# Interface replacements in a nanobody designed against a phage tail protein

The starting design, a 116-residue nanobody (VHH), was modelled against the strands and adjoining loops of its target, a phage tail protein or possibly one domain of it. All structures and binding effects described here were computed, not measured.

Target sequence: MDFKDKINGILLTQMGAAIQTGAEALLEFPERKEVYENDWAEQNGGEYDLAEPKFKDKDVTLKMCILANNHAQFWQYRAALFNELKKAGELSLYIFDHDKTYKVFYKKSSGFKISLKRLKNVEKVFVKFDLTFKVLQNEI

Starting design: QLQLVESGGGLVQAGGSMRLSCAASGSISKSLFGWHRQAPGKQRELVAAIFLELSIYDDSVKGRFTISRDNTKNTVYLQMNSLKVEDTAVYYCARLGDDDDDKLYWGQGTQVTVSS

Co-folded model of the target and the binder:
Amino acid sequence: MDFKDKINGILLTQMGAAIQTGAEALLEFPERKEVYENDWAEQNGGEYDLAEPKFKDKDVTLKMCILANNHAQFWQYRAALFNELKKAGELSLYIFDHDKTYKVFYKKSSGFKISLKRLKNVEKVFVKFDLTFKVLQNEI
Amino acid sequence: QLQLVESGGGLVQAGGSMRLSCAASGSISKSLFGWHRQAPGKQRELVAAIFLELSIYDDSVKGRFTISRDNTKNTVYLQMNSLKVEDTAVYYCARLGDDDDDKLYWGQGTQVTVSS
């Protein structure tokens, strides 16, 4: 599938990977940073600096999977994916359904679960896991 | 619970083509599905599996079989081309897992017979 999700211009499917859920969080408006406030005892309410609003970066967790023909291929796919995640600088995360590339950096992975272990005589590997990225707002 | 119904099996000559269908009683979009087969006297084996845009195949069918799905019809397909006598088996559709669990659901099976 030449027109699906990518990281650093590489199709996730070329690394046996896909995004299951979580990409909708990328559509959310960024959270505004706290506004500086003066809350003088001599006045009702507070005074706020509203001149130049600033916005927070956000964490987005994507539920991921890797599907491989055997354990050797799984380790190859996992290595290829991590080689992209560990690159210096910003990563480019392209979400096909949004037709949008997001600037992110990799924070952590978690929640690895191996499926198909209940199927005897099956060498295929299906692994689900979470990837957490920081989504950069420096180009708002 | 989830029910799976296979159809499309039958008799076909070697070199022919056939498409199997697996209609699910619920959504398939978030689930890993597989086609398995069992020949007489043999163990049931995974032929192909699909999850989202990812698919995998047993080496014996790679290049001849294509697994696909239609989420709007809750149906998984197995297109079988260049059929060989050794493809003769009962073919089973299975849900192999989803977001929440790895519970297995099996269809009743459909017979595929390839004659020389």

Numbering is sequential along each chain and follows no antibody scheme. Residues belong to the binder unless identified as the target's.

Leu32 of CDR1 and Phe51, Leu54 and Ile56 of CDR2 covered a hydrophobic patch formed by target Cys65, Leu67 and Phe126. CDR3 laid leucines against target Leu116 and Leu119, and its aspartates made hydrogen bonds nearby. Framework residues Gln43 and Leu46 met the target loop spanning Asn121 to Lys124. Each step modified the best design so far, termed the baseline, and was compared with it.

## 1. p.Leu32Tyr

Predicted engagement of the target by the p.Leu32Tyr variant persisted essentially unchanged. Leucine had rested against target Leu67, Leu116 and Phe126, and tyrosine kept all but Leu67. Leu52 gained contact with target Ala18 and Leu96 with target Phe126, while Asp99 lost its hydrogen bond to target Gln20. These changes may have offset one another, and the baseline was retained.

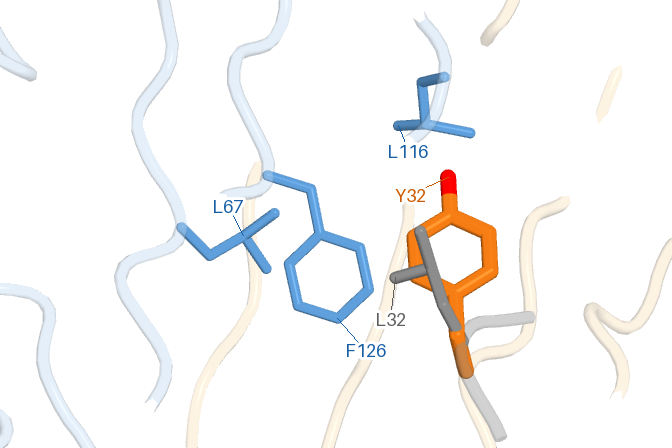
The p.Leu32Tyr site, with the old side chain in gray, the new one in orange, and target Leu67, Leu116 and Phe126 in blue. In every panel, a dashed line is a polar contact in that particular model; only those that persist from model to model count as bonds in the text.

## 2. p.Ile56Pro and p.Asp99Ser

The p.Ile56Pro and p.Asp99Ser variant, set against the baseline, was predicted to be a far weaker binder. Ile56 had contacted target Leu67, Asn69 and Lys124, and Asp99 had hydrogen-bonded to target Gln20. The variant could not be placed reliably and was discarded. Proline may have distorted CDR2, although neither replacement was tested alone.

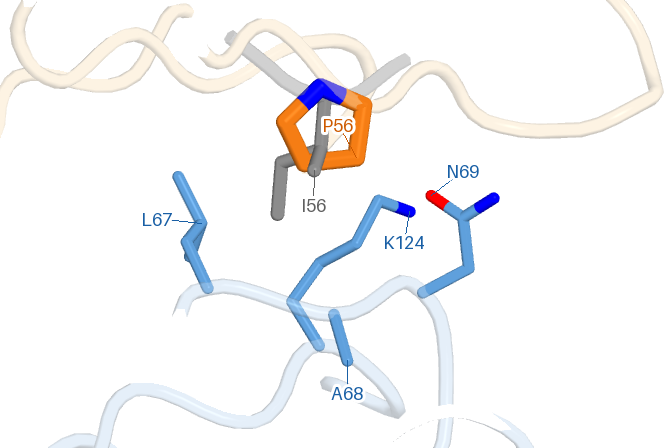
The p.Ile56Pro site with target Leu67, Ala68, Asn69 and Lys124.

## 3. p.Phe51Pro and p.Glu53Asn

The computed change in binding for p.Phe51Pro with p.Glu53Asn was a large decrease. Phe51 had covered target Gln20, Cys65 and Phe126, while Glu53 lay against target Lys4, Thr13 and Ala18. No dependable binding mode emerged, and the pair was dropped. Losing a large nonpolar side chain was a plausible cause, but asparagine may also have contributed.

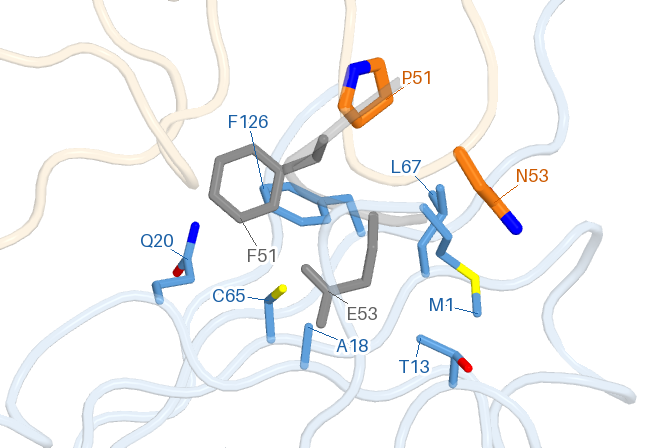
The p.Phe51Pro and p.Glu53Asn sites with target residues including Thr13, Ala18, Gln20, Cys65 and Phe126.

## 4. p.Glu53Ser and p.Leu96Phe

As a variant of the baseline, p.Glu53Ser with p.Leu96Phe was modelled as about equally effective at binding. Serine removed a negative charge near target Asp5 and exchanged the glutamate's contacts for target Phe3. Phe96, like leucine, lay against target Leu116 and Leu119, suggesting room for a ring there. Asp102 lost its packing against target Ser115. Neither replacement was kept.

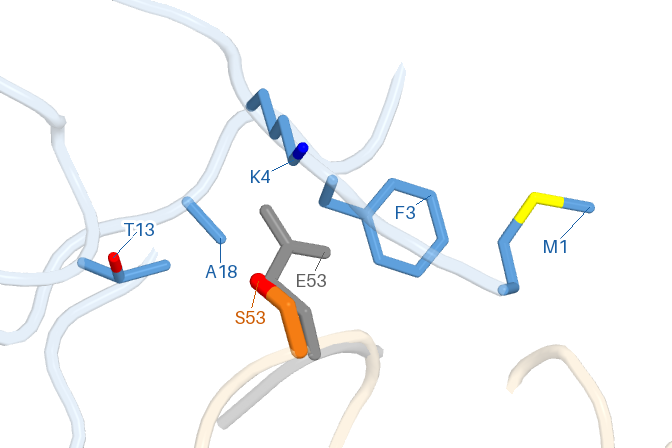
The p.Glu53Ser site with target Met1, Phe3, Lys4, Thr13 and Ala18.

## 5. p.Leu54Gln

The p.Leu54Gln replacement was predicted to disfavor complex formation. Leucine had spanned target Thr13, Gly16, Ala17, Ala18 and Leu67, whereas glutamine reached only Leu67. The binder shifted, and its new contacts included a salt bridge from Lys30 to target Asp5, but framework contacts with target Asn121 and Lys124 were lost. A polar amide probably suited this largely nonpolar surface poorly, and leucine stayed.

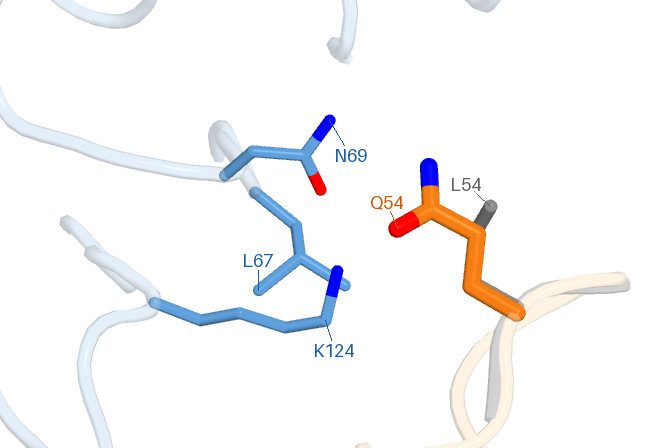
The p.Leu54Gln site with target Leu67, Asn69 and Lys124, the old binder superimposed on the new pose.

## 6. p.Leu54Met and p.Asp102Gln

After p.Leu54Met and p.Asp102Gln, the binder showed a large loss in predicted affinity relative to the baseline. Leu54 had fitted against the surface around target Ala17, and Asp102 had hydrogen-bonded to target Ser115. The variant's position was too uncertain to reveal whether the more flexible methionine or the lost carboxylate mattered more. Both replacements were set aside.

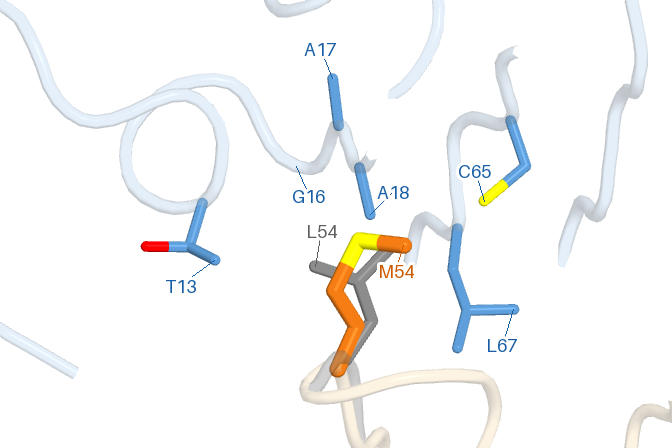
The p.Leu54Met site, superimposed on the earlier design's pose, with target Thr13, Gly16, Ala17, Ala18, Cys65 and Leu67.

## 7. p.Leu32Met

Modelled engagement of the target by the p.Leu32Met variant waned sharply. Leucine had bridged target Leu67, Leu116 and Phe126, but methionine gave no credible complex and was not adopted. Since tyrosine had been tolerated, hydrophobicity alone seemed insufficient here: a branched or ring-shaped side chain may fill the site better than a flexible, linear one.

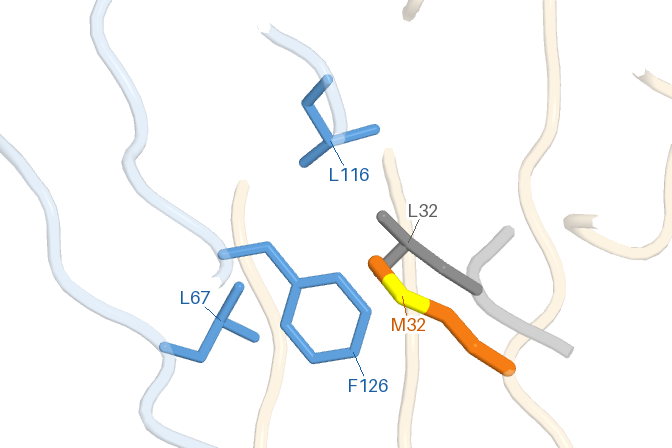
The p.Leu32Met site with target Leu67, Leu116 and Phe126.

## 8. p.Phe51Gln and p.Ile56Asn

Set against the baseline, the p.Phe51Gln and p.Ile56Asn variant was expected to bind far more weakly. The original side chains had together shielded target Cys65, Leu67 and Phe126. With amides at both positions, no convincing pose remained, consistent with the cost of burying polar groups against a hydrophobic patch. The individual effects were unresolved, and the baseline stood.

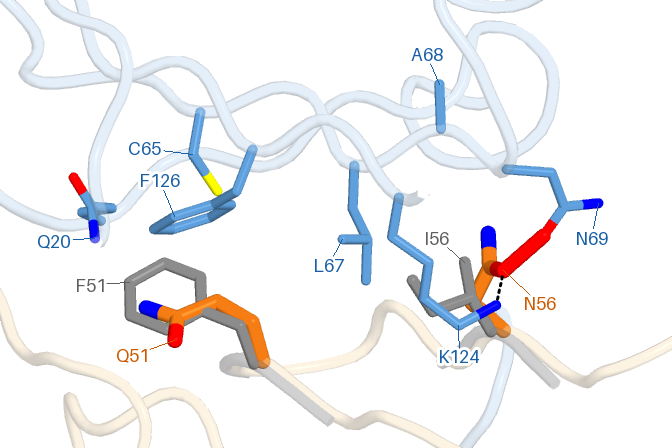
The p.Ile56Asn and p.Phe51Gln sites with target residues including Gln20, Cys65, Leu67, Asn69, Lys124 and Phe126.

## 9. p.Leu52His and p.Asp102Asn

For p.Leu52His with p.Asp102Asn, the predicted change in binding was a steep decrease. Leu52 had leaned on target Gln20 and Asp102 had bonded to target Ser115, but the variant's contacts could not be assigned with confidence. As in step 6, position 102 had lost its charge, a suggestive parallel, though another replacement accompanied it each time. The pair was discarded.

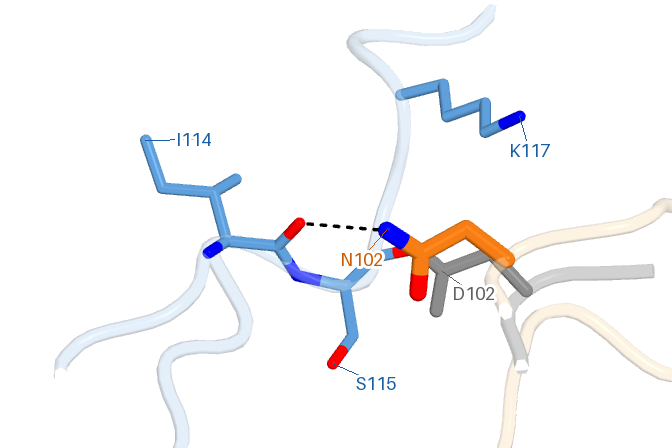
The p.Asp102Asn site with target Ile114, Ser115 and Lys117.

## 10. p.Ala49Val and p.Leu54Val

As a variant of the baseline, p.Ala49Val with p.Leu54Val was computed to be a much weaker binder. Ala49 had only grazed target Leu67, while Leu54 had stretched from that residue to target Thr13. The variant lacked a reliable orientation and was dropped. Valine might have been too bulky at position 49, too short at position 54, or both.

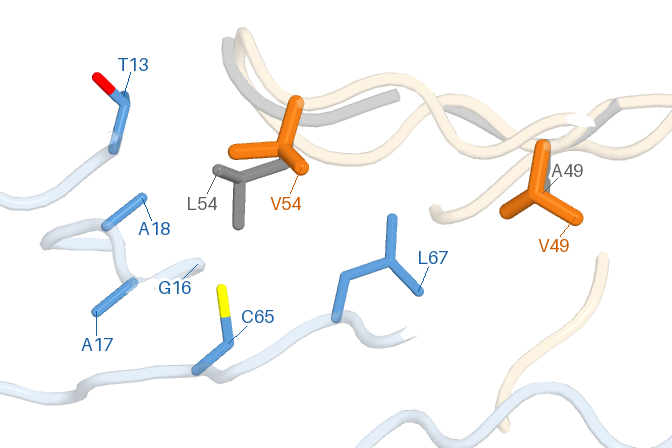
The p.Leu54Val and p.Ala49Val sites, superimposed on the earlier design's pose, with target Thr13, Gly16, Ala17, Ala18, Cys65 and Leu67.

## 11. p.Phe51Met

The p.Phe51Met replacement was predicted to favor complex formation. Methionine preserved the ring's contacts with target Gln20, Cys65 and Phe126. Elsewhere, Leu52 reached target Ala18 and Asp102 formed salt bridges with target Lys113 and Lys128, although Asp99 lost its hydrogen bond to target Gln20. A slimmer but still nonpolar side chain may have let the loops settle more closely. This variant became the baseline.

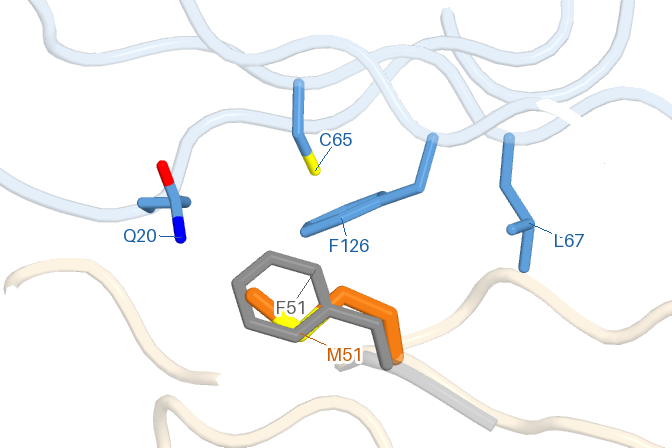
The p.Phe51Met site with target Gln20, Cys65, Leu67 and Phe126.

## 12. p.Leu52Lys and p.Asp98Glu

After p.Leu52Lys and p.Asp98Glu, predicted affinity was roughly at parity with the baseline. Leucine had packed against target Ala18 and Gln20, which lysine merely brushed, and Glu98 kept the backbone hydrogen bond to target Lys128. Among other changes, Asp99 gained a salt bridge to target Lys63 as Asp102 lost its bridge to target Lys113, perhaps an even exchange. The pair was not carried forward.

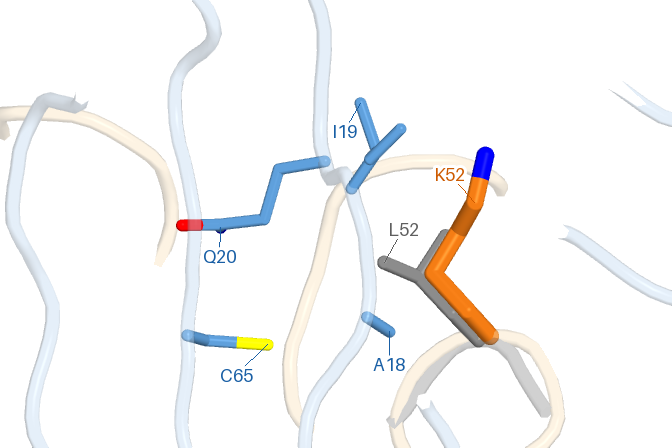
The p.Leu52Lys site with target Ala18, Ile19, Gln20 and Cys65.

## 13. p.Leu52Lys and p.Asp100Glu

Computed engagement of the target by the p.Leu52Lys and p.Asp100Glu variant intensified. Here lysine retained leucine's packing against target Ala18 and Gln20 and added a hydrogen bond to the latter's backbone, using both its aliphatic stem and its amine. Position 100 stayed peripheral, skimming target Lys128 instead of Lys113. Lysine had behaved differently in step 12, so the gain could not be assigned to it alone. Both replacements entered the baseline.

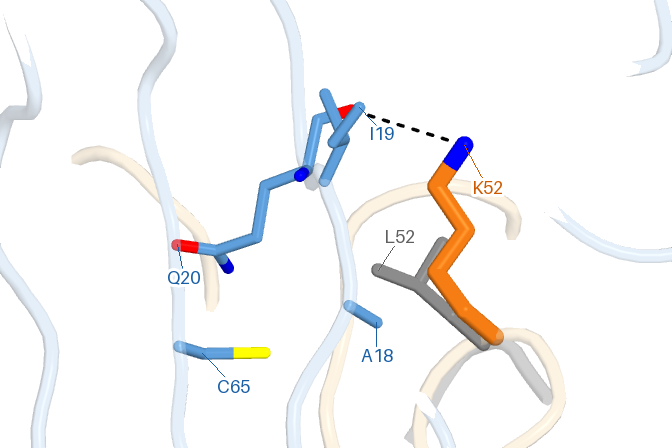
The p.Leu52Lys replacement beside target Ala18, Ile19, Gln20 and Cys65.

## 14. p.Glu53Leu and p.Asp98Gln

The p.Glu53Leu and p.Asp98Gln variant, set against the baseline, was a far weaker binder in the prediction. Leu53 removed the like charge near target Asp5 and traded target Lys4 for Phe3, while Gln98 maintained the backbone bond to target Lys128. Met51 lost target Phe126, and Lys52 gained packing on target Phe3 but lost it on Gln20. Loosened central packing or reduced charge attraction in CDR3 could have been responsible. Neither replacement was retained.

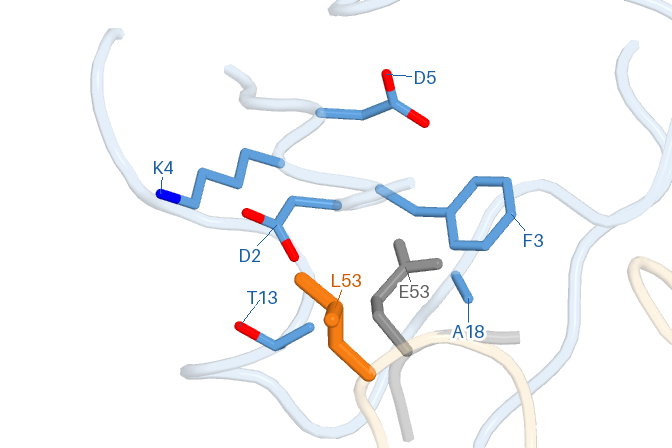
The p.Glu53Leu site with target Asp2, Phe3, Lys4, Asp5, Thr13 and Ala18.

## 15. p.Lys30Asn and p.Ile56Val

Together, p.Lys30Asn and p.Ile56Val were expected to favor complex formation. In CDR1, Asn30 kept lysine's contact with target Thr21 and added a backbone hydrogen bond to target Gln20. The smaller Val56 still met target Leu67, Asn69 and Lys124 and also reached Ala68, suggesting a closer fit. Leu104 gained target Arg118, and Glu53 no longer lay close to target Asp5. The contributions were not separated, and both replacements joined the baseline.

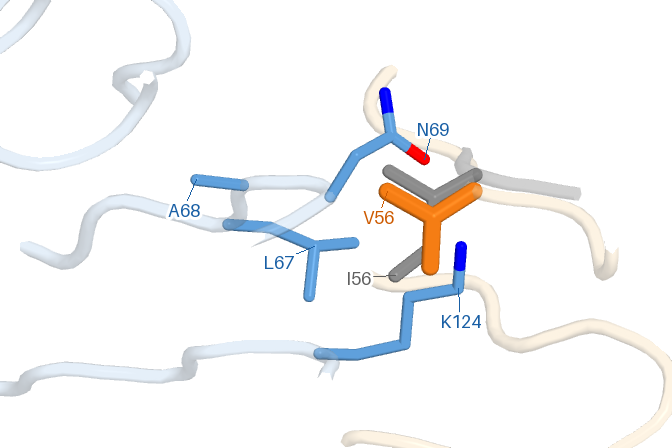
The p.Ile56Val site with target Leu67, Ala68, Asn69 and Lys124.

## 16. p.Ser55Thr

After p.Ser55Thr, the binder showed approximate parity in modelled affinity with the baseline. Serine and threonine each made only glancing contact with target Leu67, so the added methyl group in CDR2 apparently had little to engage. Serine was retained.

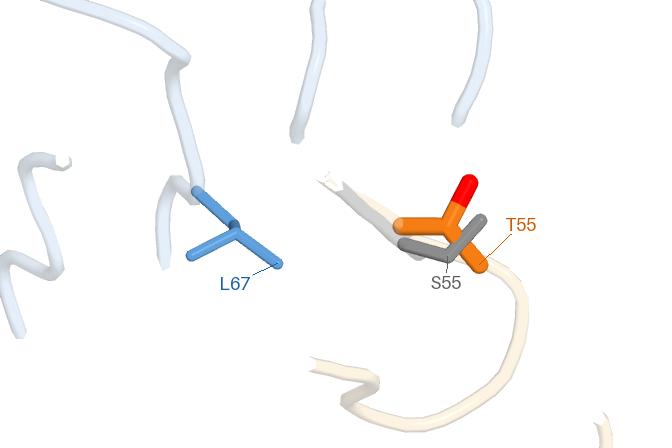
The p.Ser55Thr site with target Leu67.

## Final design and target preferences

The best design came from step 15 and carried p.Lys30Asn, p.Phe51Met, p.Leu52Lys, p.Ile56Val and p.Asp100Glu. It was predicted to bind far better than the starting design, through a confidently modelled interface.

Final design: QLQLVESGGGLVQAGGSMRLSCAASGSISNSLFGWHRQAPGKQRELVAAIMKELSVYDDSVKGRFTISRDNTKNTVYLQMNSLKVEDTAVYYCARLGDDEDDKLYWGQGTQVTVSS

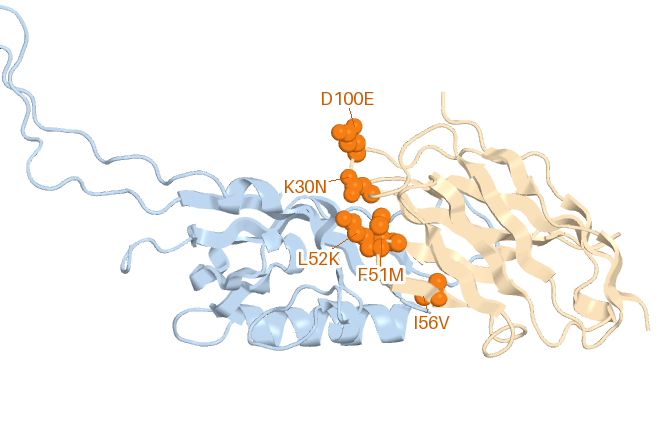
The whole final complex, with the target in pale blue, the binder in pale orange and side chains that differ from the start as orange spheres.

The predictions favored well-fitted nonpolar coverage of target Cys65, Leu67, Leu116 and Phe126. Binder positions 32, 51, 54 and 56 carried this core, with leucine or tyrosine at 32, methionine in preference to phenylalanine at 51, leucine at 54, and valine or isoleucine at 56. Leu96 and Leu104 extended the coverage to target Leu119.

Around the core, the favored design offered hydrogen bonds from Asn30 and Lys52 to target Gln20, framework contacts with the loop around target Val122, and an acidic CDR3 whose Asp102 paired with target Lys113 and Lys128.

The predictions argued most directly against methionine at 32 and glutamine at 54. With less certainty, because the replacements were paired, they also disfavored proline or amides at 51 and 56, methionine or valine at 54, neutral amides at 102, and leucine at 53 combined with glutamine at 98.